# Changing a minibinder against ribosomal protein uS8

The target is bacterial small ribosomal subunit protein uS8.

Target sequence: MMTDPIADMLTRIRNAHLALHKEVSVPSSKMKEAIAAILKQEGYVDDVTVEDRNINIQLKYFKGKPAIEGLKRMSKPGRRVYVGAHEIPRVQNGLGICILSTSHGVLAGDKAHQMKVGGELLCEIW

Starting binder: DLLEQLKKKVKKLEKAVKYLKKDKKLKRLFEHRIAVLGYDIKKNKGIDKKPYLKVLKRLEKALYNAVEKEDEEDGTSKRSRAVKRIFQ

Folding the sequences together gives this model.
Amino acid sequence: MMTDPIADMLTRIRNAHLALHKEVSVPSSKMKEAIAAILKQEGYVDDVTVEDRNINIQLKYFKGKPAIEGLKRMSKPGRRVYVGAHEIPRVQNGLGICILSTSHGVLAGDKAHQMKVGGELLCEIW
Amino acid sequence: DLLEQLKKKVKKLEKAVKYLKKDKKLKRLFEHRIAVLGYDIKKNKGIDKKPYLKVLKRLEKALYNAVEKEDEEDGTSKRSRAVKRIFQ
């Protein structure tokens, strides 16, 4: 039984980067698919596909270094973190992103701020 | 659509320039973000790259200036050479 599927996804990505794998597979869910889509849109990964209830992420490297420098799980089961629109963090002074679950769906922090919505702060990526 | 995403990324980098002087970790991350963005631009065959390469050169100069001031205080210029290699 998985107690924090988002943390599991982030850990699988982190481990795949440490091993310099070209891709990583995680069990799919609507939430994880939305997170992966944001990673692709923001340029952190090369591609995202969904097959047979798995999300397959093509990891992006430049000169042997992952495009993703860091991943941090924020809101966790048992200790949820919620932020209002003006409390959305500016990750690494704007060089990173955060991802929120909002009433308008899963959004990158800058989009949520633009829409003036807050939500559950899922993770930070830089 | 891809062009608009690239424009947004460049604007985020431009806004971050003002924080570079006082945060060494941020300088390294900024360097990495420019390098990855330059790679993405070079890999994309369907866009006019000149406007983006021009803005990236401005960002590179901003990083160079922030690194050069630090190097002058230390008496070296090694980091400014490293910045120039990002776009080889």

All structures and effects on binding here are computed predictions, not measurements.

## Step 1

Problem: The starting binder is the first baseline. Its A16 (helix 1) and F30 (helix 2) touch target L95, while its L26 (helix 2) meets target Q92, N93 and L95. How does A16->F + L26->M + F30->M fare?

Solution: The modelled interface deteriorates sharply. Both methionines keep the old contacts, but F16 moves to target N93, which binder Y19 no longer rests against. Crowding by the ring is plausible, though no change is isolated.

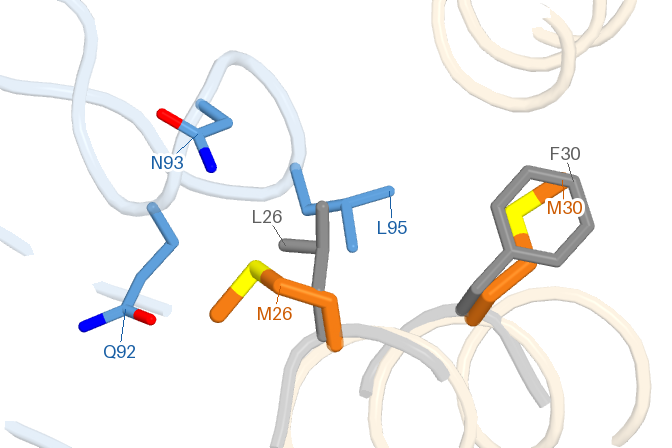
L26->M + F30->M, with old side chains gray, new ones orange, and target Q92, N93 and L95 blue. These views use one predicted model apiece and draw its polar contacts as dashes; the text follows the consensus of the predictions, so the two can differ.

## Step 2

Problem: Binder A35 in helix 2 lies against target F62. What does A35->V do?

Solution: It is expected to hurt. Valine loses that contact, and helix 1 rearranges its polar contacts. A branched side chain may fit poorly beside the ring.

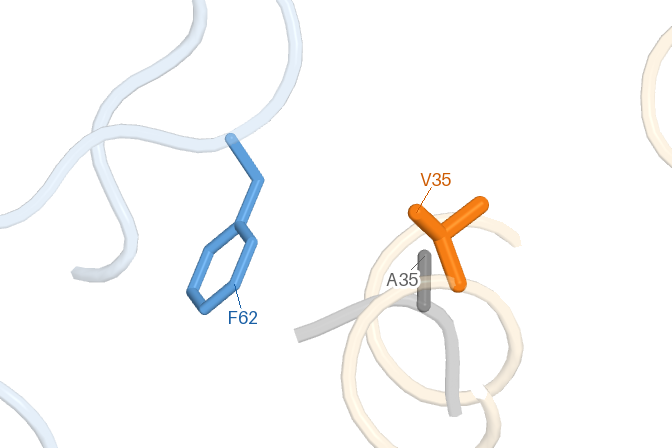
A35->V beside target F62.

## Step 3

Problem: Binder N65 in helix 3 has no lasting target contact. What follows from N65->E?

Solution: The prediction barely moves, so the baseline stays. Glutamate also finds no partner, which may explain the indifference despite some contact shifts along helix 2.

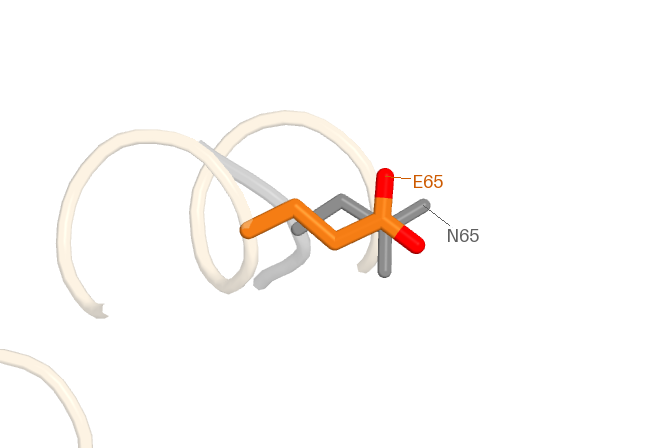
N65->E, with no target residue close enough to show.

## Step 4

Problem: In binder helix 1, K12 forms a salt bridge with target D110, A16 touches target L95, and Y19 meets target N93 and hydrogen-bonds to target R90. What about K12->R + A16->S + Y19->I?

Solution: The variant underperforms in silico. R12 pairs with target E42 and D110, S16 stays against target L95, and I19 keeps only target N93. The lost hydrogen bond, or a polar serine against leucine, could outweigh the added salt bridge.

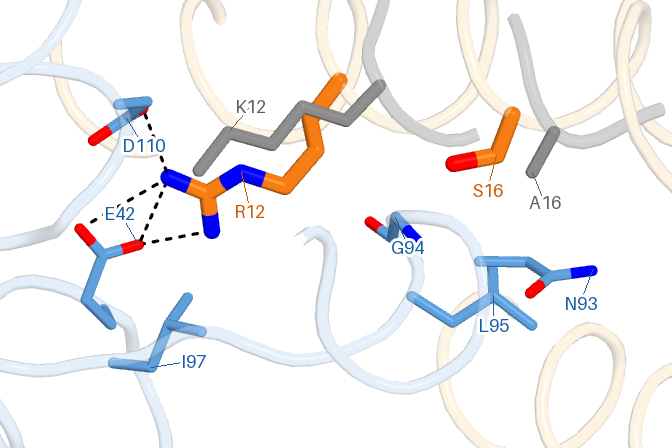
K12->R + A16->S near target E42, N93, L95 and D110.

## Step 5

Problem: Binder Y19 reaches target R90 and N93. How does Y19->T compare with the baseline?

Solution: The calculation finds them about level, and the change is dropped. Threonine and the backbone of binder A16 hydrogen-bond to target N93, perhaps compensating. The bond to target R90 therefore looks replaceable.

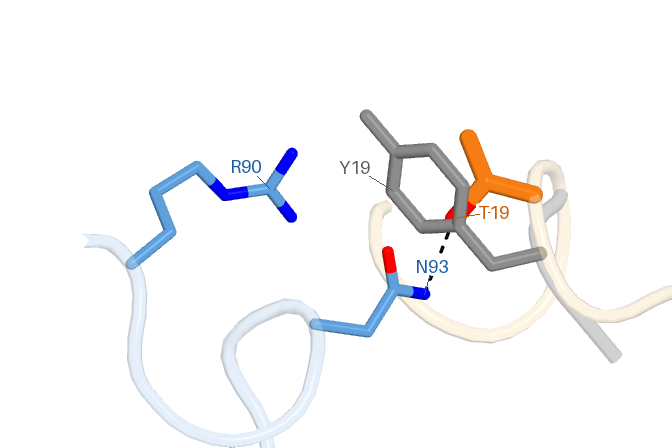
Y19->T with target R90 and N93.

## Step 6

Problem: In binder helix 2, L29 nestles among target E69, Q92, L95 and W126, F30 touches target L95, and A35 touches target F62. What results from L29->P + F30->L + A35->V?

Solution: It is strongly disfavored by the calculation, which cannot place the binder reliably. A35->V alone costs less, so the other changes probably contribute. Proline is a suspect because it lacks the backbone NH that helices need.

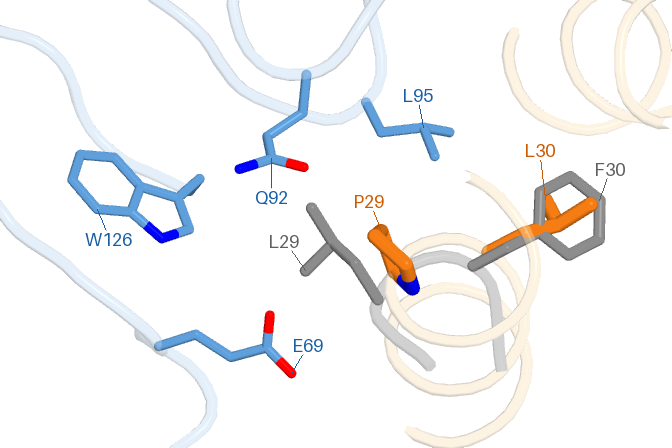
L29->P + F30->L with target E69, Q92, L95 and W126.

## Step 7

Problem: Besides L29 in that niche, binder helix 2 carries R33, touching target Y44 and bonding to the target A67 backbone, and D40, paired with target K60. How does L29->F + R33->I + D40->I perform?

Solution: It underperforms badly in silico, leaving no trustworthy placement. Isoleucines cannot supply those polar side-chain bonds, and phenylalanine may overfill the niche.

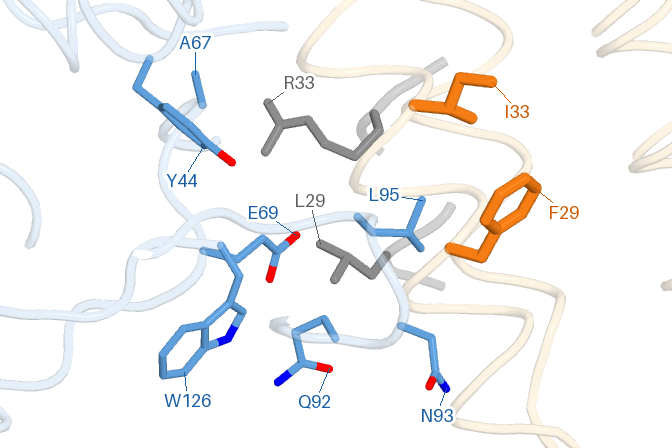
L29->F + R33->I laid onto the earlier pose, near target Y44, A67, L95 and W126.

## Step 8

Problem: Binder Y39 in helix 2 leans on target F62, while binder P51 and K69 in helix 3 lack stable target contacts. What does Y39->E + P51->A + K69->E bring?

Solution: The modelled interface improves, and this becomes the baseline. E39 still touches target F62, the other two remain unengaged, and binder K43 loses its salt bridge to target D46. These contacts do not explain the gain; replacing proline might steady helix 3.

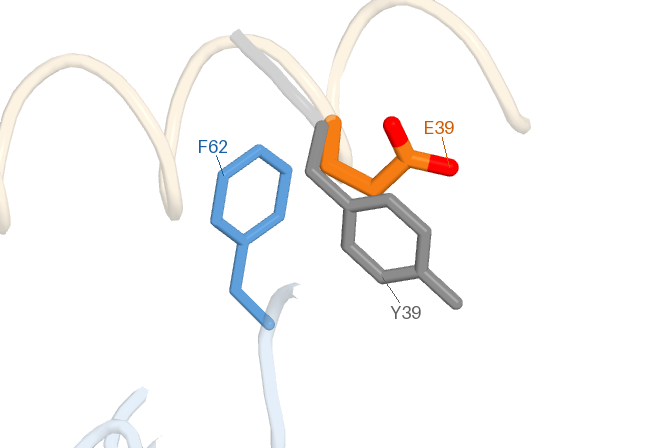
Y39->E beside target F62.

## Step 9

Problem: Binder H32 in helix 2 touches target K65, A67 and E69 and hydrogen-bonds to the target backbone at P66 and A67. Binder R33 engages target Y44 and A67, and binder D40 target K60. What about H32->M + R33->F + D40->Q?

Solution: This is expected to hurt greatly, and no dependable arrangement emerges. As in step 7, stripping charges and bonding partners from helix 2 may remove what aligns it.

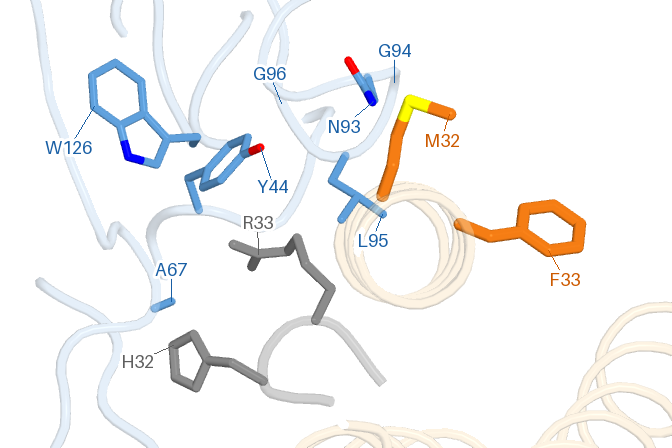
H32->M + R33->F laid onto the earlier pose, near target Y44, A67, L95 and W126.

## Step 10

Problem: Binder I41 in helix 2 makes no regular target contact. What is the effect of I41->V?

Solution: The modelled interface deteriorates. V41 is likewise unengaged, and binder V36 adds a contact with target F62, which leaves the loss unexplained.

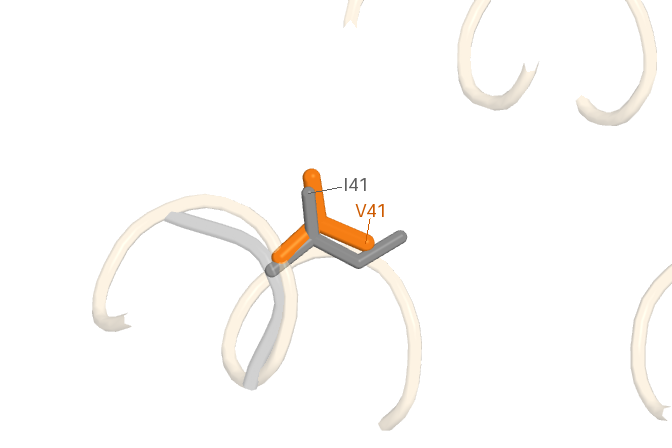
I41->V, with no target residue within drawing range.

## Step 11

Problem: Binder H32 bonds to the target backbone at P66 and A67, binder V36 touches target A67, and binder D40 pairs with target K60. How does H32->K + V36->I + D40->K, all in helix 2, fare?

Solution: The calculation disfavors it. The binder shifts: K32 bonds to the target backbone at A67 and W126, I36 meets target G43, Y44 and F62, and binder K40 bonds to the target Q41 backbone. Reversing the charge facing target K60 may encourage the move.

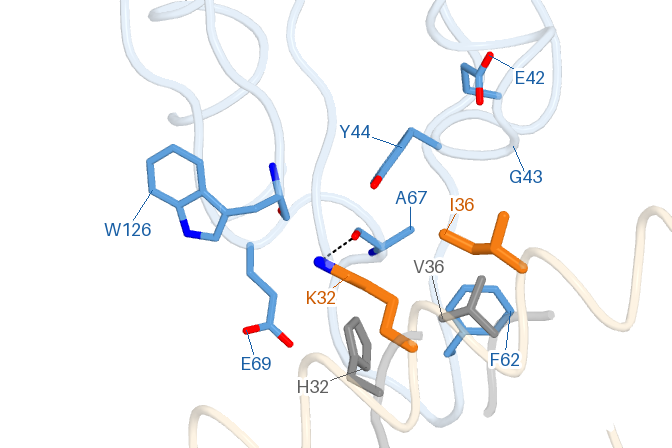
H32->K + V36->I near target G43, Y44, F62, A67 and W126.

## Step 12

Problem: Binder R81 in helix 4 has no consistent target partner. What does R81->K do?

Solution: It underperforms in silico. Lysine keeps the charge and has no partner either, so contacts offer no explanation.

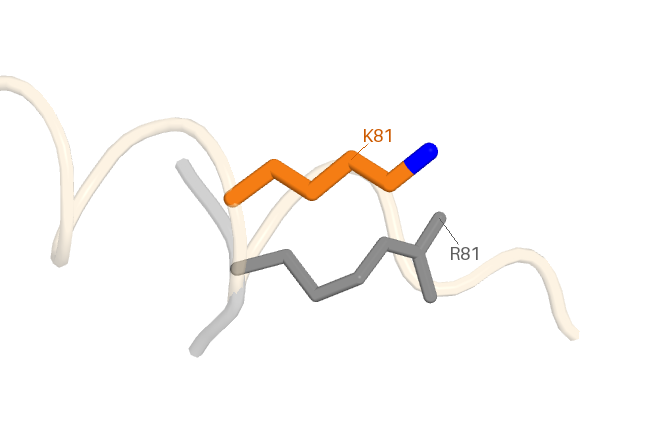
R81->K, with the old binder laid onto the new pose and no target residue nearby.

## Step 13

Problem: Binder H32 bonds to the target backbone at P66 and A67. In binder helix 4, R85 grazes target K63 and F87 holds no target contact. What follows from H32->F + R85->K + F87->L?

Solution: The modelled interface deteriorates greatly. F32 touches target F62, K65, P66, A67 and E69 but forms no hydrogen bonds, while K85 and L87 are unengaged. Broader packing probably cannot replace histidine's bonds, though the helix 4 changes may contribute.

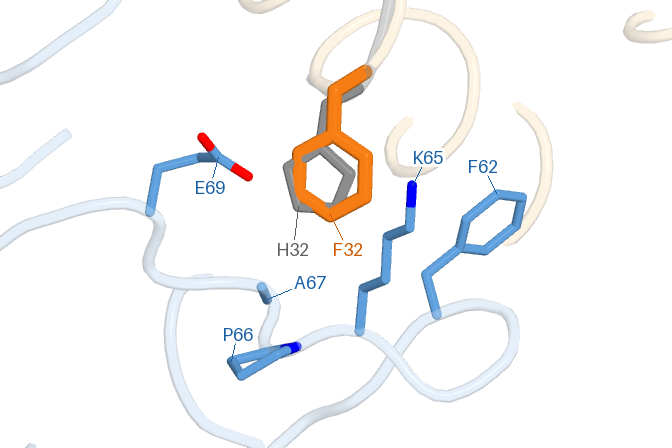
H32->F among target F62, K65, P66, A67 and E69.

## Step 14

Problem: Binder E4 in helix 1 lacks a settled target contact. How does E4->K compare?

Solution: The computed result is essentially unchanged, and the baseline stays. Lysine is also unengaged, so charge here probably matters little.

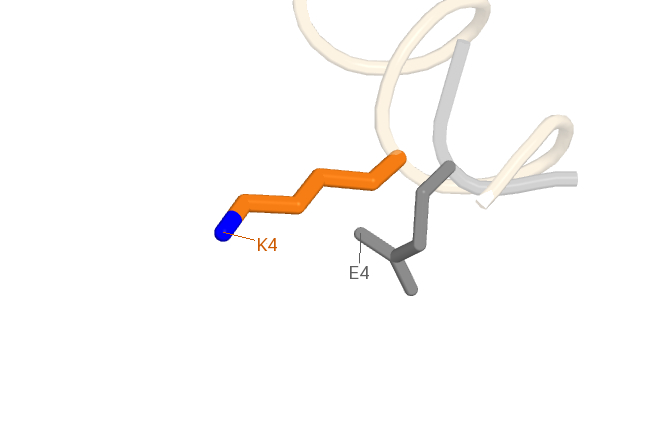
E4->K, with no target residue near enough to draw.

## Step 15

Problem: Binder L13 in helix 1 brushes target L95, binder L26 meets target Q92, N93 and L95, and binder E39 touches target F62. What about L13->Q + L26->G + E39->Y?

Solution: The calculation heavily disfavors it and finds no reliable binding mode. The starting design tolerates Y39, so suspicion falls on losing the leucines, which may support both fold and interface.

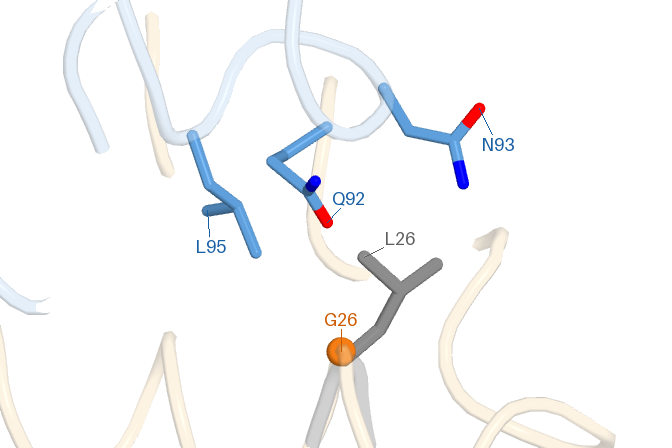
L26->G with target Q92, N93 and L95.

## Step 16

Problem: Binder V36 rests against target A67. What does V36->I do alone?

Solution: It is expected to hurt. Isoleucine touches target F62 as well as A67, but its extra bulk may spoil a close fit, as it may in step 11.

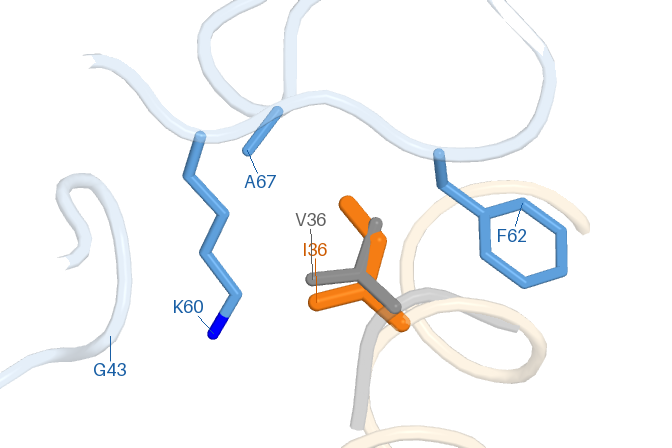
V36->I near target G43, K60, F62 and A67.

## Step 17

Problem: Binder K9 in helix 1 touches target E42 and hydrogen-bonds to the target Q41 backbone. How does K9->L fare?

Solution: It far outperforms the baseline in silico and is kept. L9 has no lasting target contact, but the binder shifts. Binder R33 gains a salt bridge to target E42 and hydrogen bonds to that residue's backbone and target Y44, while binder H32 and R33 lose their bonds to target A67. Removing lysine may free target E42 for the arginine.

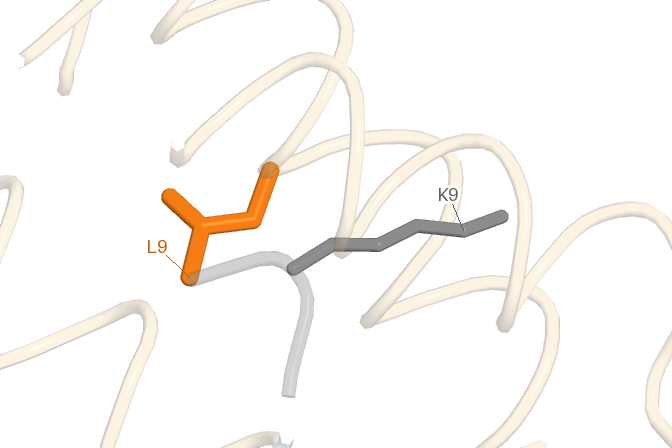
K9->L, with the old binder laid onto the new pose and no target residue close enough to show.

## What the predictions favor

The best design carries K9->L + Y39->E + P51->A + K69->E and far outperforms the start in silico, with a confidently predicted interface.

Final binder: DLLEQLKKLVKKLEKAVKYLKKDKKLKRLFEHRIAVLGEDIKKNKGIDKKAYLKVLKRLEKALYNAVEEEDEEDGTSKRSRAVKRIFQ

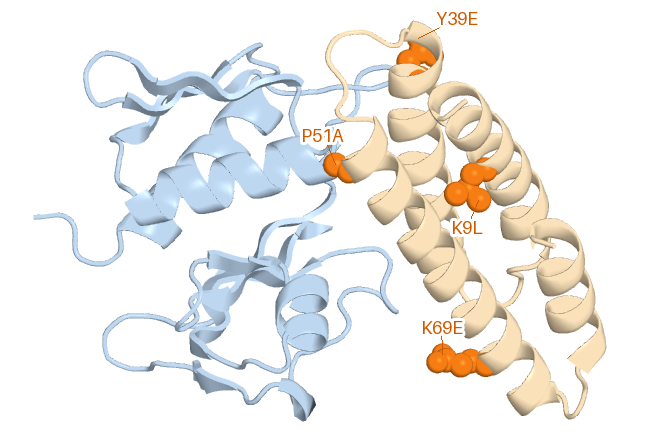
The final complex, with the target pale blue, the binder pale orange and the changed side chains as orange spheres.

Binder helix 2 carries the modelled interface. The predictions favor hydrophobic L26, L29 and F30 against the patch formed by target Q92, N93, L95 and W126, and compact A35 and V36 beside target F62. They also favor polar anchors: H32 bonding to the target P66 backbone, R33 engaging target E42 and Y44, and acidic D40 facing target K60. Evidence for these anchors and the larger hydrophobic residues comes only from combined changes.

In the final pose, binder helix 3 joins in: Y52 bonds to target K60, R58 pairs with target E42 and D110, L59 covers target L95, and binder E69 pairs with target R90.

The calculation prefers leucine to lysine at binder position 9. It argues against enlarging positions 35 and 36, putting proline or glycine in helix 2's contact face, and trading polar anchors for hydrophobic bulk. Even conservative changes off the interface, at binder I41 and R81, are expected to hurt.